# A nanobody against a streptococcal bacteriocin immunity protein

The starting design was a nanobody seated against the helices of a Streptococcus bacteriocin immunity protein, with CDR3 running alongside a short target strand. Every structure and outcome here reflects a computational prediction of the interface rather than a laboratory measurement.

Target sequence: MNKECHSLYRQIQLSYGNAGIRENEELSQMLLTASNQLIRSENVSLVAARLNRQLDLYLASHALKLPQAMLVLKQKLQVEAQNYRVAKVPSVMLTLFGFGKK

Starting nanobody: QVQLVESGGGSVQAGGSLRLSCAASGSFSSVYAMGWFRQAPGKEREGVAALIKVTGSTYYANSVKGRFTVSLDNAKNTVYLQMNSLKPEDTALYYCAAHAFVDDSGGDVKIKKYWGQGTQVTVSA

Computed backbone of the complex, before any changes:
Amino acid sequence: MNKECHSLYRQIQLSYGNAGIRENEELSQMLLTASNQLIRSENVSLVAARLNRQLDLYLASHALKLPQAMLVLKQKLQVEAQNYRVAKVPSVMLTLFGFGKK
Amino acid sequence: QVQLVESGGGSVQAGGSLRLSCAASGSFSSVYAMGWFRQAPGKEREGVAALIKVTGSTYYANSVKGRFTVSLDNAKNTVYLQMNSLKPEDTALYYCAAHAFVDDSGGDVKIKKYWGQGTQVTVSA
Repeated sequence: MNKECHSLYRQIQLSYGNAGIRENEELSQMLLTASNQLIRSENVSLVAARLNRQLDLYLASHALKLPQAMLVLKQKLQVEAQNYRVAKVPSVMLTLFGFGKK
Repeated sequence: QVQLVESGGGSVQAGGSLRLSCAASGSFSSVYAMGWFRQAPGKEREGVAALIKVTGSTYYANSVKGRFTVSLDNAKNTVYLQMNSLKPEDTALYYCAAHAFVDDSGGDVKIKKYWGQGTQVTVSA
């Protein structure tokens, strides 16, 4: 893996090291899937964009709550995802903020 | 916990400019988004501009694109709205808002939205 992939991979591992995350089937499965995608593709911005969207949807479906151990990863995903060329997709977080017609 | 204080509102003639400021205090490190909303008399509150703190990405309502600019000074914990080429239709009470992750319970955080008290902008023909 290149250095950017190692950096994201390490942050995913740090979050997964939290017992509360490992016991959360939904979050732990997201992290495992993202780790495998990093190893196979080395496409940091795509994997970050996908995982970031999954966490946004998790927030939307869980009363806007997230385990604290995921917070640093969430912030890193936002930075890494901004380089994803195809992803000018409106953020779920902007919709939750109140920026979205519908 | 975040407190927001707006300033910089006032009266200006059409074509003029104003700069709004929103000073944030409290747990600013937990803020992930800030922005500006406005409400004209008899209308619903609408989003004007937003900024994602970590990336600096900005978003604008179509009605203000090219005329308004949102920016952040992290050193001062202050978000700005530069409003140029103002129109009478921009007359409204302008609110600063923030989304932040706050402690909830038992190792969780939750998203909470904070509002300022608002600052009036009046644009005369």

Residues are numbered sequentially along each chain, without an antibody numbering scheme. Binder A33, F37, A50, A97, H99 and K113 surrounded target F97. In CDR3, G107, V109 and I111 made backbone hydrogen bonds to target Q68, L66 and L64, respectively, and D104 formed a salt bridge with target K65. All mutations were in the binder, and each variant was compared with the baseline, the best design up to that point.

## CDR2 and the rings of CDR3

Carrying S57R and F101Y, the nanobody was predicted to bind more strongly than the starting design. Position 57 in CDR2 had no steady contact before or after. The CDR3 tyrosine kept target L71 but lost L59, while binder S30 gained a hydrogen bond to target Q75. These shifts did not clearly explain the gain. The variant became the baseline.

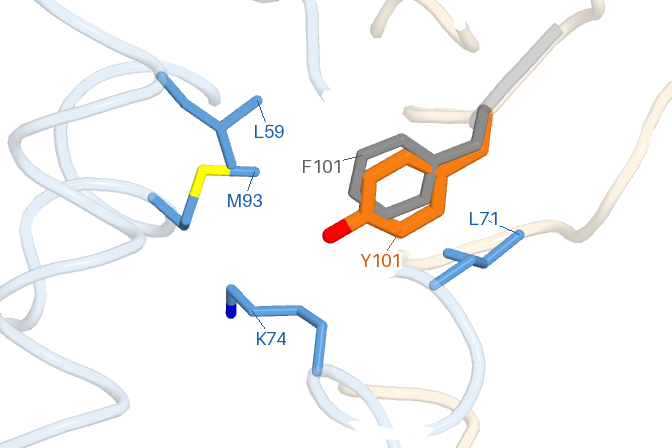
F101Y near target L59, L71, K74 and M93, with the old side chain gray, the new one orange and target residues blue. Throughout, dashed lines are the polar contacts of just the one model drawn; a bond that most other predictions lack is treated as absent in the text.

The CDR2 pair A50S and I52L registered a predicted loss of affinity. Serine kept target F99 but lost F97, and leucine gave up isoleucine's glancing contacts with target Q78 and L94. A hydroxyl may have suited the aromatic surroundings poorly. The baseline stood.

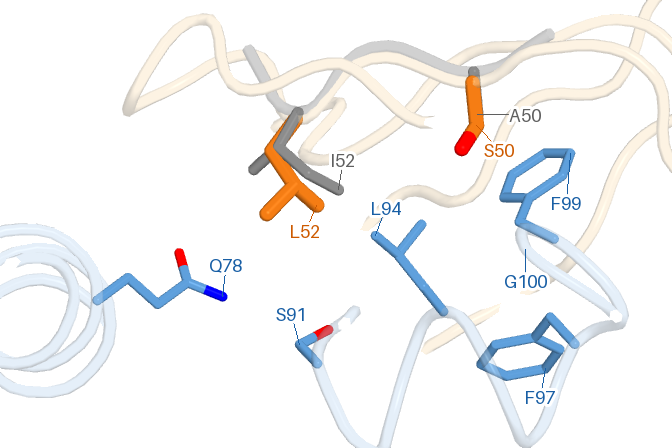
A50S and I52L near target Q78, L94, F97 and F99.

When I52T and H99Y were introduced, the modelled complex was much tighter. The pose shifted, and the smaller threonine settled against target M93. In CDR3, Y99 kept histidine's contacts with target L96 and F97 and added a hydrogen bond to the L96 backbone. Binder Y32 moved onto target V92 and L96, suggesting a better fit to this hydrophobic helix. Both mutations were carried forward.

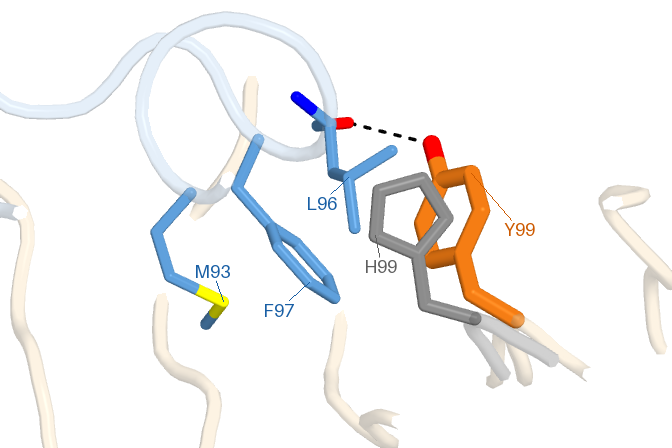
H99Y beside target M93, L96 and F97.

## The surface facing target F97 and F99

With G35Q in CDR1 and A50L in CDR2, the nanobody was expected to bind far more weakly. Glycine had only grazed target F97; glutamine hydrogen-bonded to its backbone and touched target F99, while leucine kept alanine's partners. However, binder Y32 left target V92 and L96 for other residues. The added bulk probably disturbed the seating, and the variant was dropped.

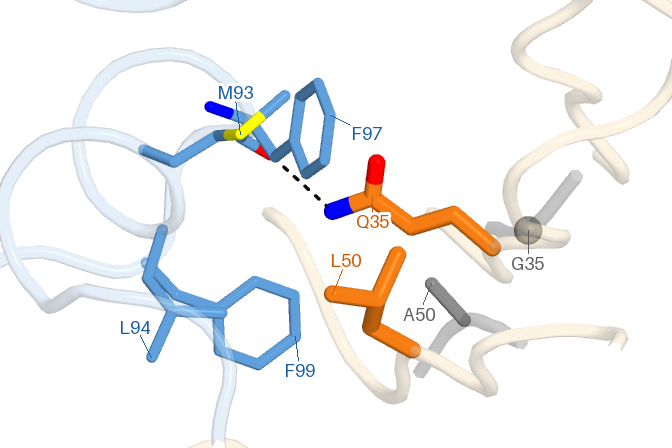
G35Q and A50L near target M93, L94, F97 and F99.

A50D with Y59M, both in CDR2, drew a prediction of sharply reduced affinity. No reliable binding arrangement emerged, and neither was kept. Alanine had touched target F97 and F99, where a carboxylate would be costly to bury. Tyrosine had spanned target V89, P90, M93 and F99, which a flexible methionine might cover less well.

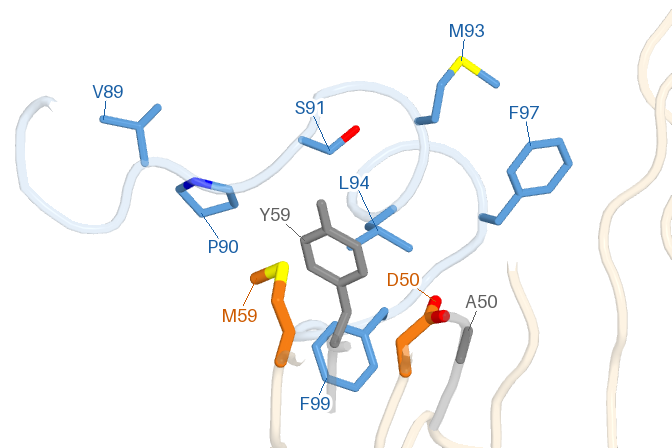
A50D and Y59M near target V89, P90, M93, F97 and F99.

## The flanks along target L64–Q68 and Q75–Q82

When V54F in CDR2 was combined with Y101N, the computed complex was far weaker. Valine had rested against target Q78 and tyrosine against target L71, but the variant could not be placed with confidence. Excess bulk at 54 or the missing ring at 101 could have been responsible. The baseline remained.

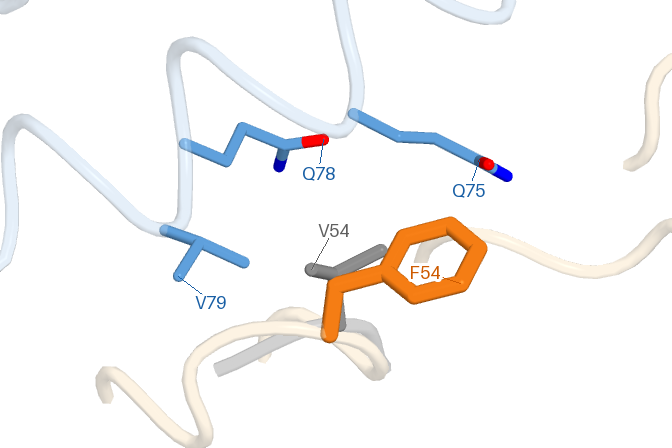
V54F near target Q75, Q78 and V79, with the variant laid onto the earlier design's pose.

Carrying T55W and V109L, the nanobody was probably a much weaker binder, according to the prediction. Its placement was again uncertain. In CDR2, T55 had met target Q78 and Q82; V109 had paired with the target strand and touched L66, Q68 and L71. Tryptophan may have crowded the helix, and leucine favors strands less than valine does. Both were discarded.

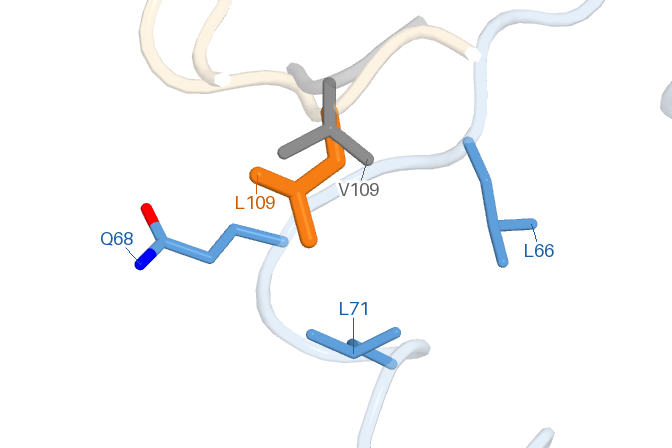
V109L near target L66, Q68 and L71.

Y59A with I111F signalled a large predicted drop in affinity. Of tyrosine's partners, alanine retained only target F99. Phenylalanine kept target L59 and the backbone bond to L64 but no longer nestled against that leucine. Hydrophobic contact thinned at both sites, a plausible cause, and the pair was set aside.

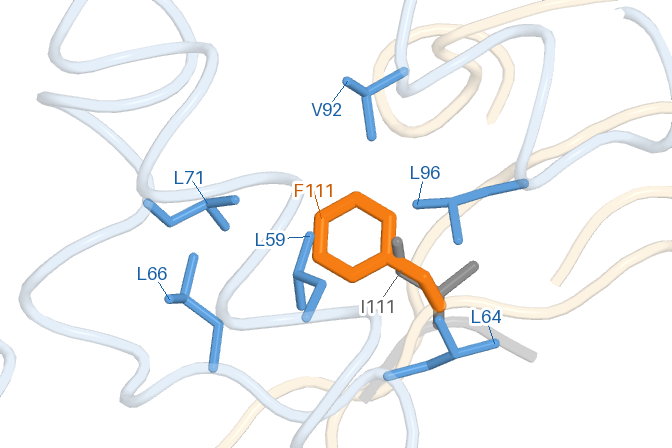
I111F among target L59, L64, L66, L71 and L96.

When V54L and D103S were introduced, the modelled complex tightened. Leucine extended valine's contact with target Q78 to Q75 and V79, its extra carbon apparently reaching more of the helix. In CDR3, serine lost aspartate's faint contact with target Q68. Binder Y32 also gained target Q78, and I111 gained target L96. This pair entered the baseline.

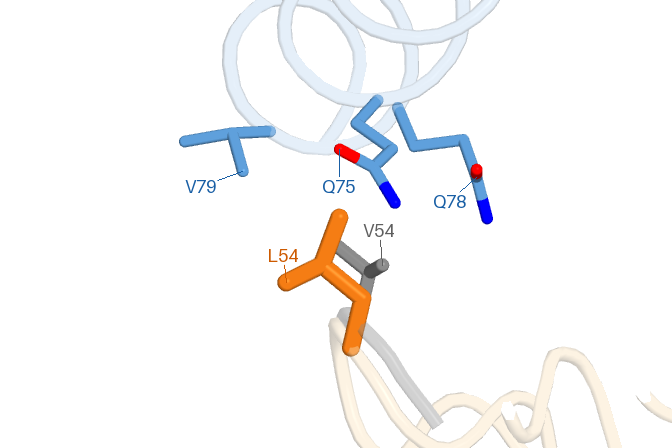
V54L beside target Q75, Q78 and V79.

## Position 101 and its neighbors across the interface

Carrying the reversions Y99H and Y101F, the nanobody was predicted to bind about as well as the baseline. Histidine preserved tyrosine's contacts, including the bond to the target L96 backbone, and phenylalanine touched target L59 as well as L71. Neither hydroxyl seemed essential here, although opposing effects could have cancelled. The tyrosines stayed.

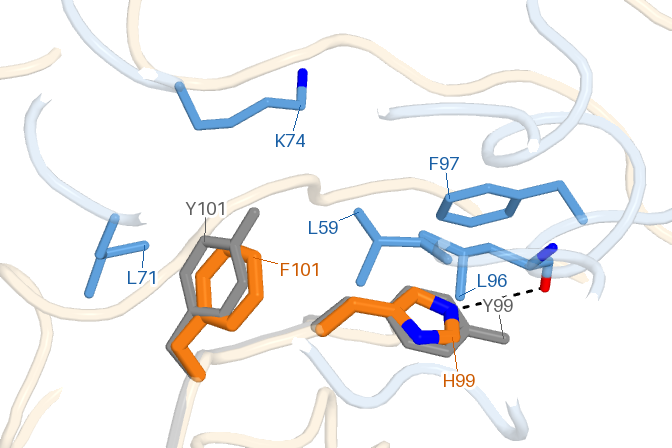
Y99H and Y101F near target L59, L71, L96 and F97.

L54R with Y101F was marked by a predicted decline in affinity. Arginine hydrogen-bonded to the target Q75 backbone and kept V79 but lost Q78, while phenylalanine again reached target L59. Binder R57 lost a hydrogen bond it had by then formed with the target V86 backbone. Since F101 had just been tolerated, arginine was the likelier cause, perhaps fitting the helix less snugly than leucine. The baseline held.

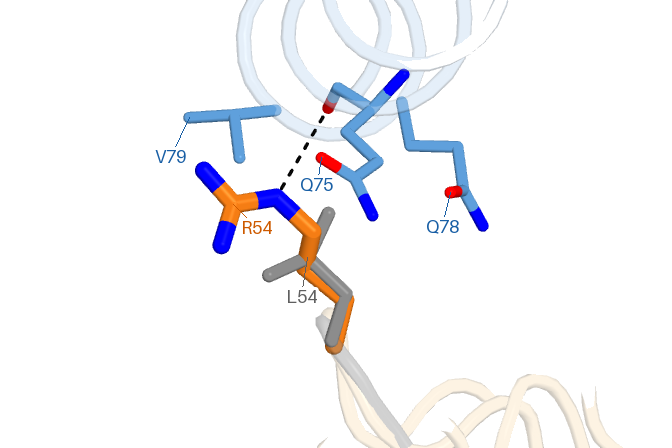
L54R beside target Q75, Q78 and V79.

When Y32F in CDR1 was paired with Y101W, the computed complex weakened. Phenylalanine kept target L96 but lost Q78 and V92, while tryptophan spread from target L71 to L59 and L66. Binder L54 also slipped off target Q78, and the R57 bond disappeared. The larger ring evidently brought no net benefit in this pairing, which was dropped.

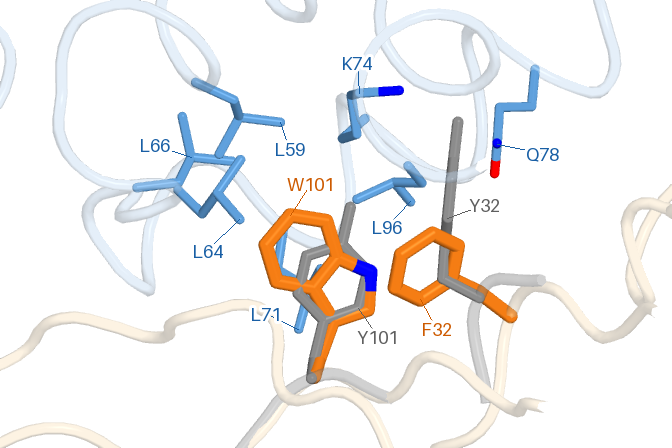
Y32F and Y101W near target L59, L66, L71, Q78 and L96.

## The surface around target V89–F99

With A33K and Y59A, the nanobody was expected to bind far more weakly. No dependable pose was found, and the baseline was retained. A33 in CDR1 had lain against target M93, an unpromising place for a long, charged side chain, while truncating Y59 removed the ring covering target V89, P90, M93 and F99.

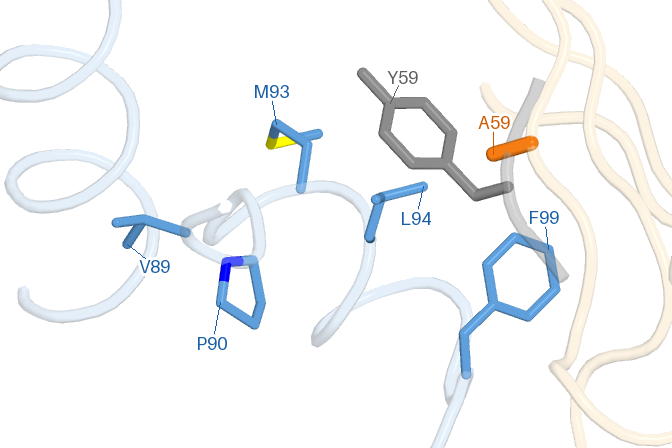
Y59A near target V89, P90, M93 and F99.

Y59F with I111H registered a steep predicted loss of affinity. The binding geometry was unresolved, and neither was adopted. Phenylalanine removed only a hydroxyl, whereas histidine put a polar ring where isoleucine had met target L59, L64 and L96. Chemistry pointed toward the histidine, but the pair could not settle the question.

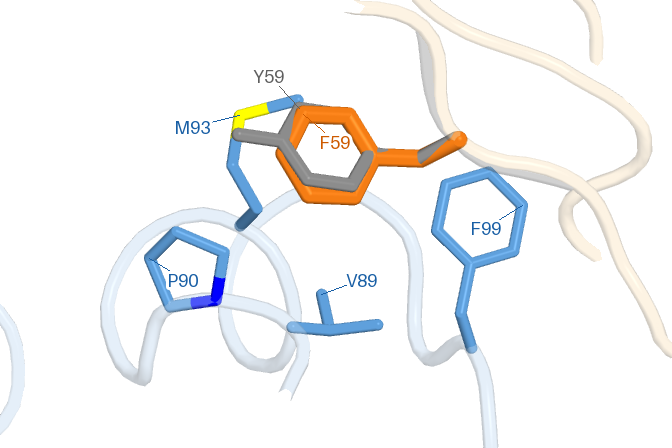
Y59F near target V89, P90, M93 and F99, with the variant laid onto the earlier design's pose.

When G35W and Y59L were introduced, the modelled complex was much weaker. It lacked a trustworthy pose and was discarded. Tryptophan may have filled the space that glycine left for target F97, and leucine offered no flat ring for the patch around target P90.

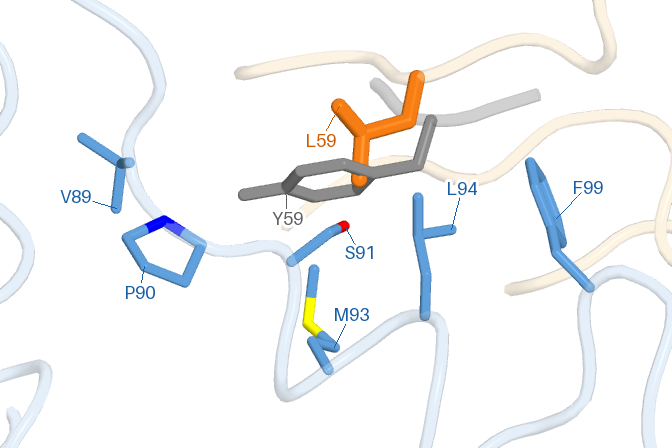
Y59L near target V89, P90, M93 and F99.

Carrying Y99N and Y101F, the nanobody was predicted to be a far weaker binder. Asparagine kept target F97 and the bond to the L96 backbone but lost its packing against L96; F101 again touched target L59 and L71. Binder Y32 left target Q78, V92 and L96. Only position 99 distinguished this discarded variant from the tolerated Y99H and Y101F pair, suggesting that a ring mattered there beyond the hydrogen bond.

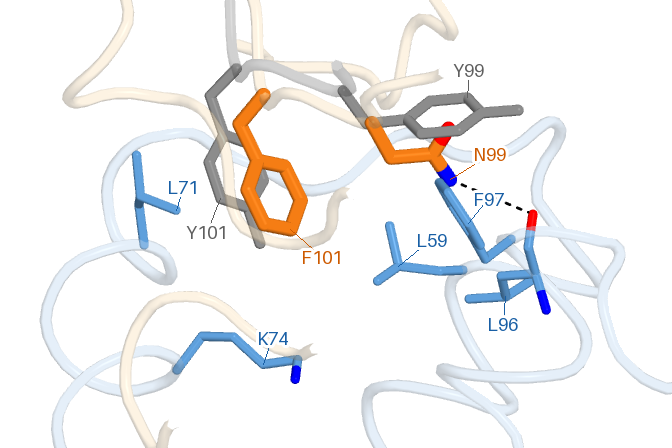
Y99N and Y101F near target L59, L71, L96 and F97.

The CDR2 pair T52S and T55Y drew a prediction of greatly reduced affinity. Serine, lacking threonine's methyl group, only brushed target M93. Tyrosine abandoned target Q78 and Q82 for marginal contacts with N52, D56 and P90, and binder I111 lost target L96. The loop seemed to have lost its seating, and the baseline stood.

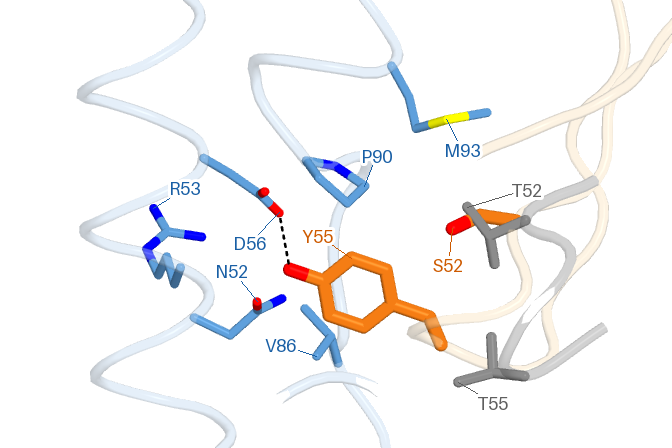
T52S and T55Y near target N52, D56, P90 and M93, with the old binder laid onto the new pose.

## The interface as a whole

The best design combined I52T, V54L, S57R, H99Y, F101Y and D103S. Its interface was modelled with confidence, and it was predicted to bind far more strongly than the starting nanobody.

Final nanobody: QVQLVESGGGSVQAGGSLRLSCAASGSFSSVYAMGWFRQAPGKEREGVAALTKLTGRTYYANSVKGRFTVSLDNAKNTVYLQMNSLKPEDTALYYCAAYAYVSDSGGDVKIKKYWGQGTQVTVSA

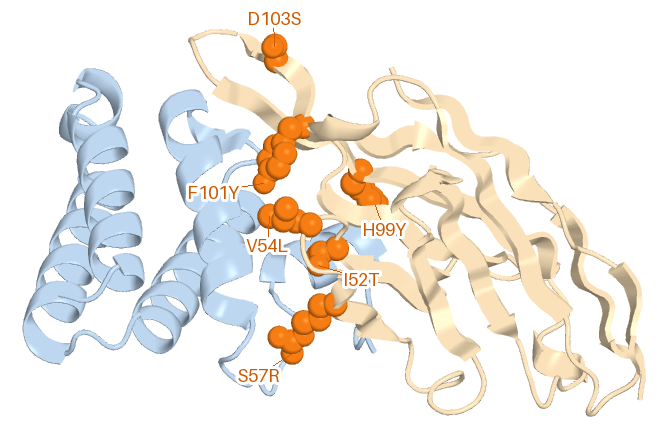
The final complex, with the target pale blue, the binder pale orange and side chains that differ from the start as orange spheres.

Because mutations came in pairs, most single-position preferences remained inferences. The predictions favored a binder that cradled target M93, L96, F97 and F99, with small residues at 33, 35 and 50, threonine at 52, tyrosine at 32 and 59, and tyrosine or histidine at 99. On one flank, they favored leucine at 54 and threonine at 55 against the target's Q75–Q82 helix. On the other, they favored tyrosine or phenylalanine at 101 against target L71, and a CDR3 that kept its backbone pairing, its D104 salt bridge and the branched aliphatic V109 and I111.

They disfavored bulk or charge at the small positions, large rings at 55, polar replacements at hydrophobic contacts and loss of the ring at 99. Every variant that replaced binder Y59 also fared badly, and a new hydrogen bond was no assurance of gain when the surrounding packing suffered.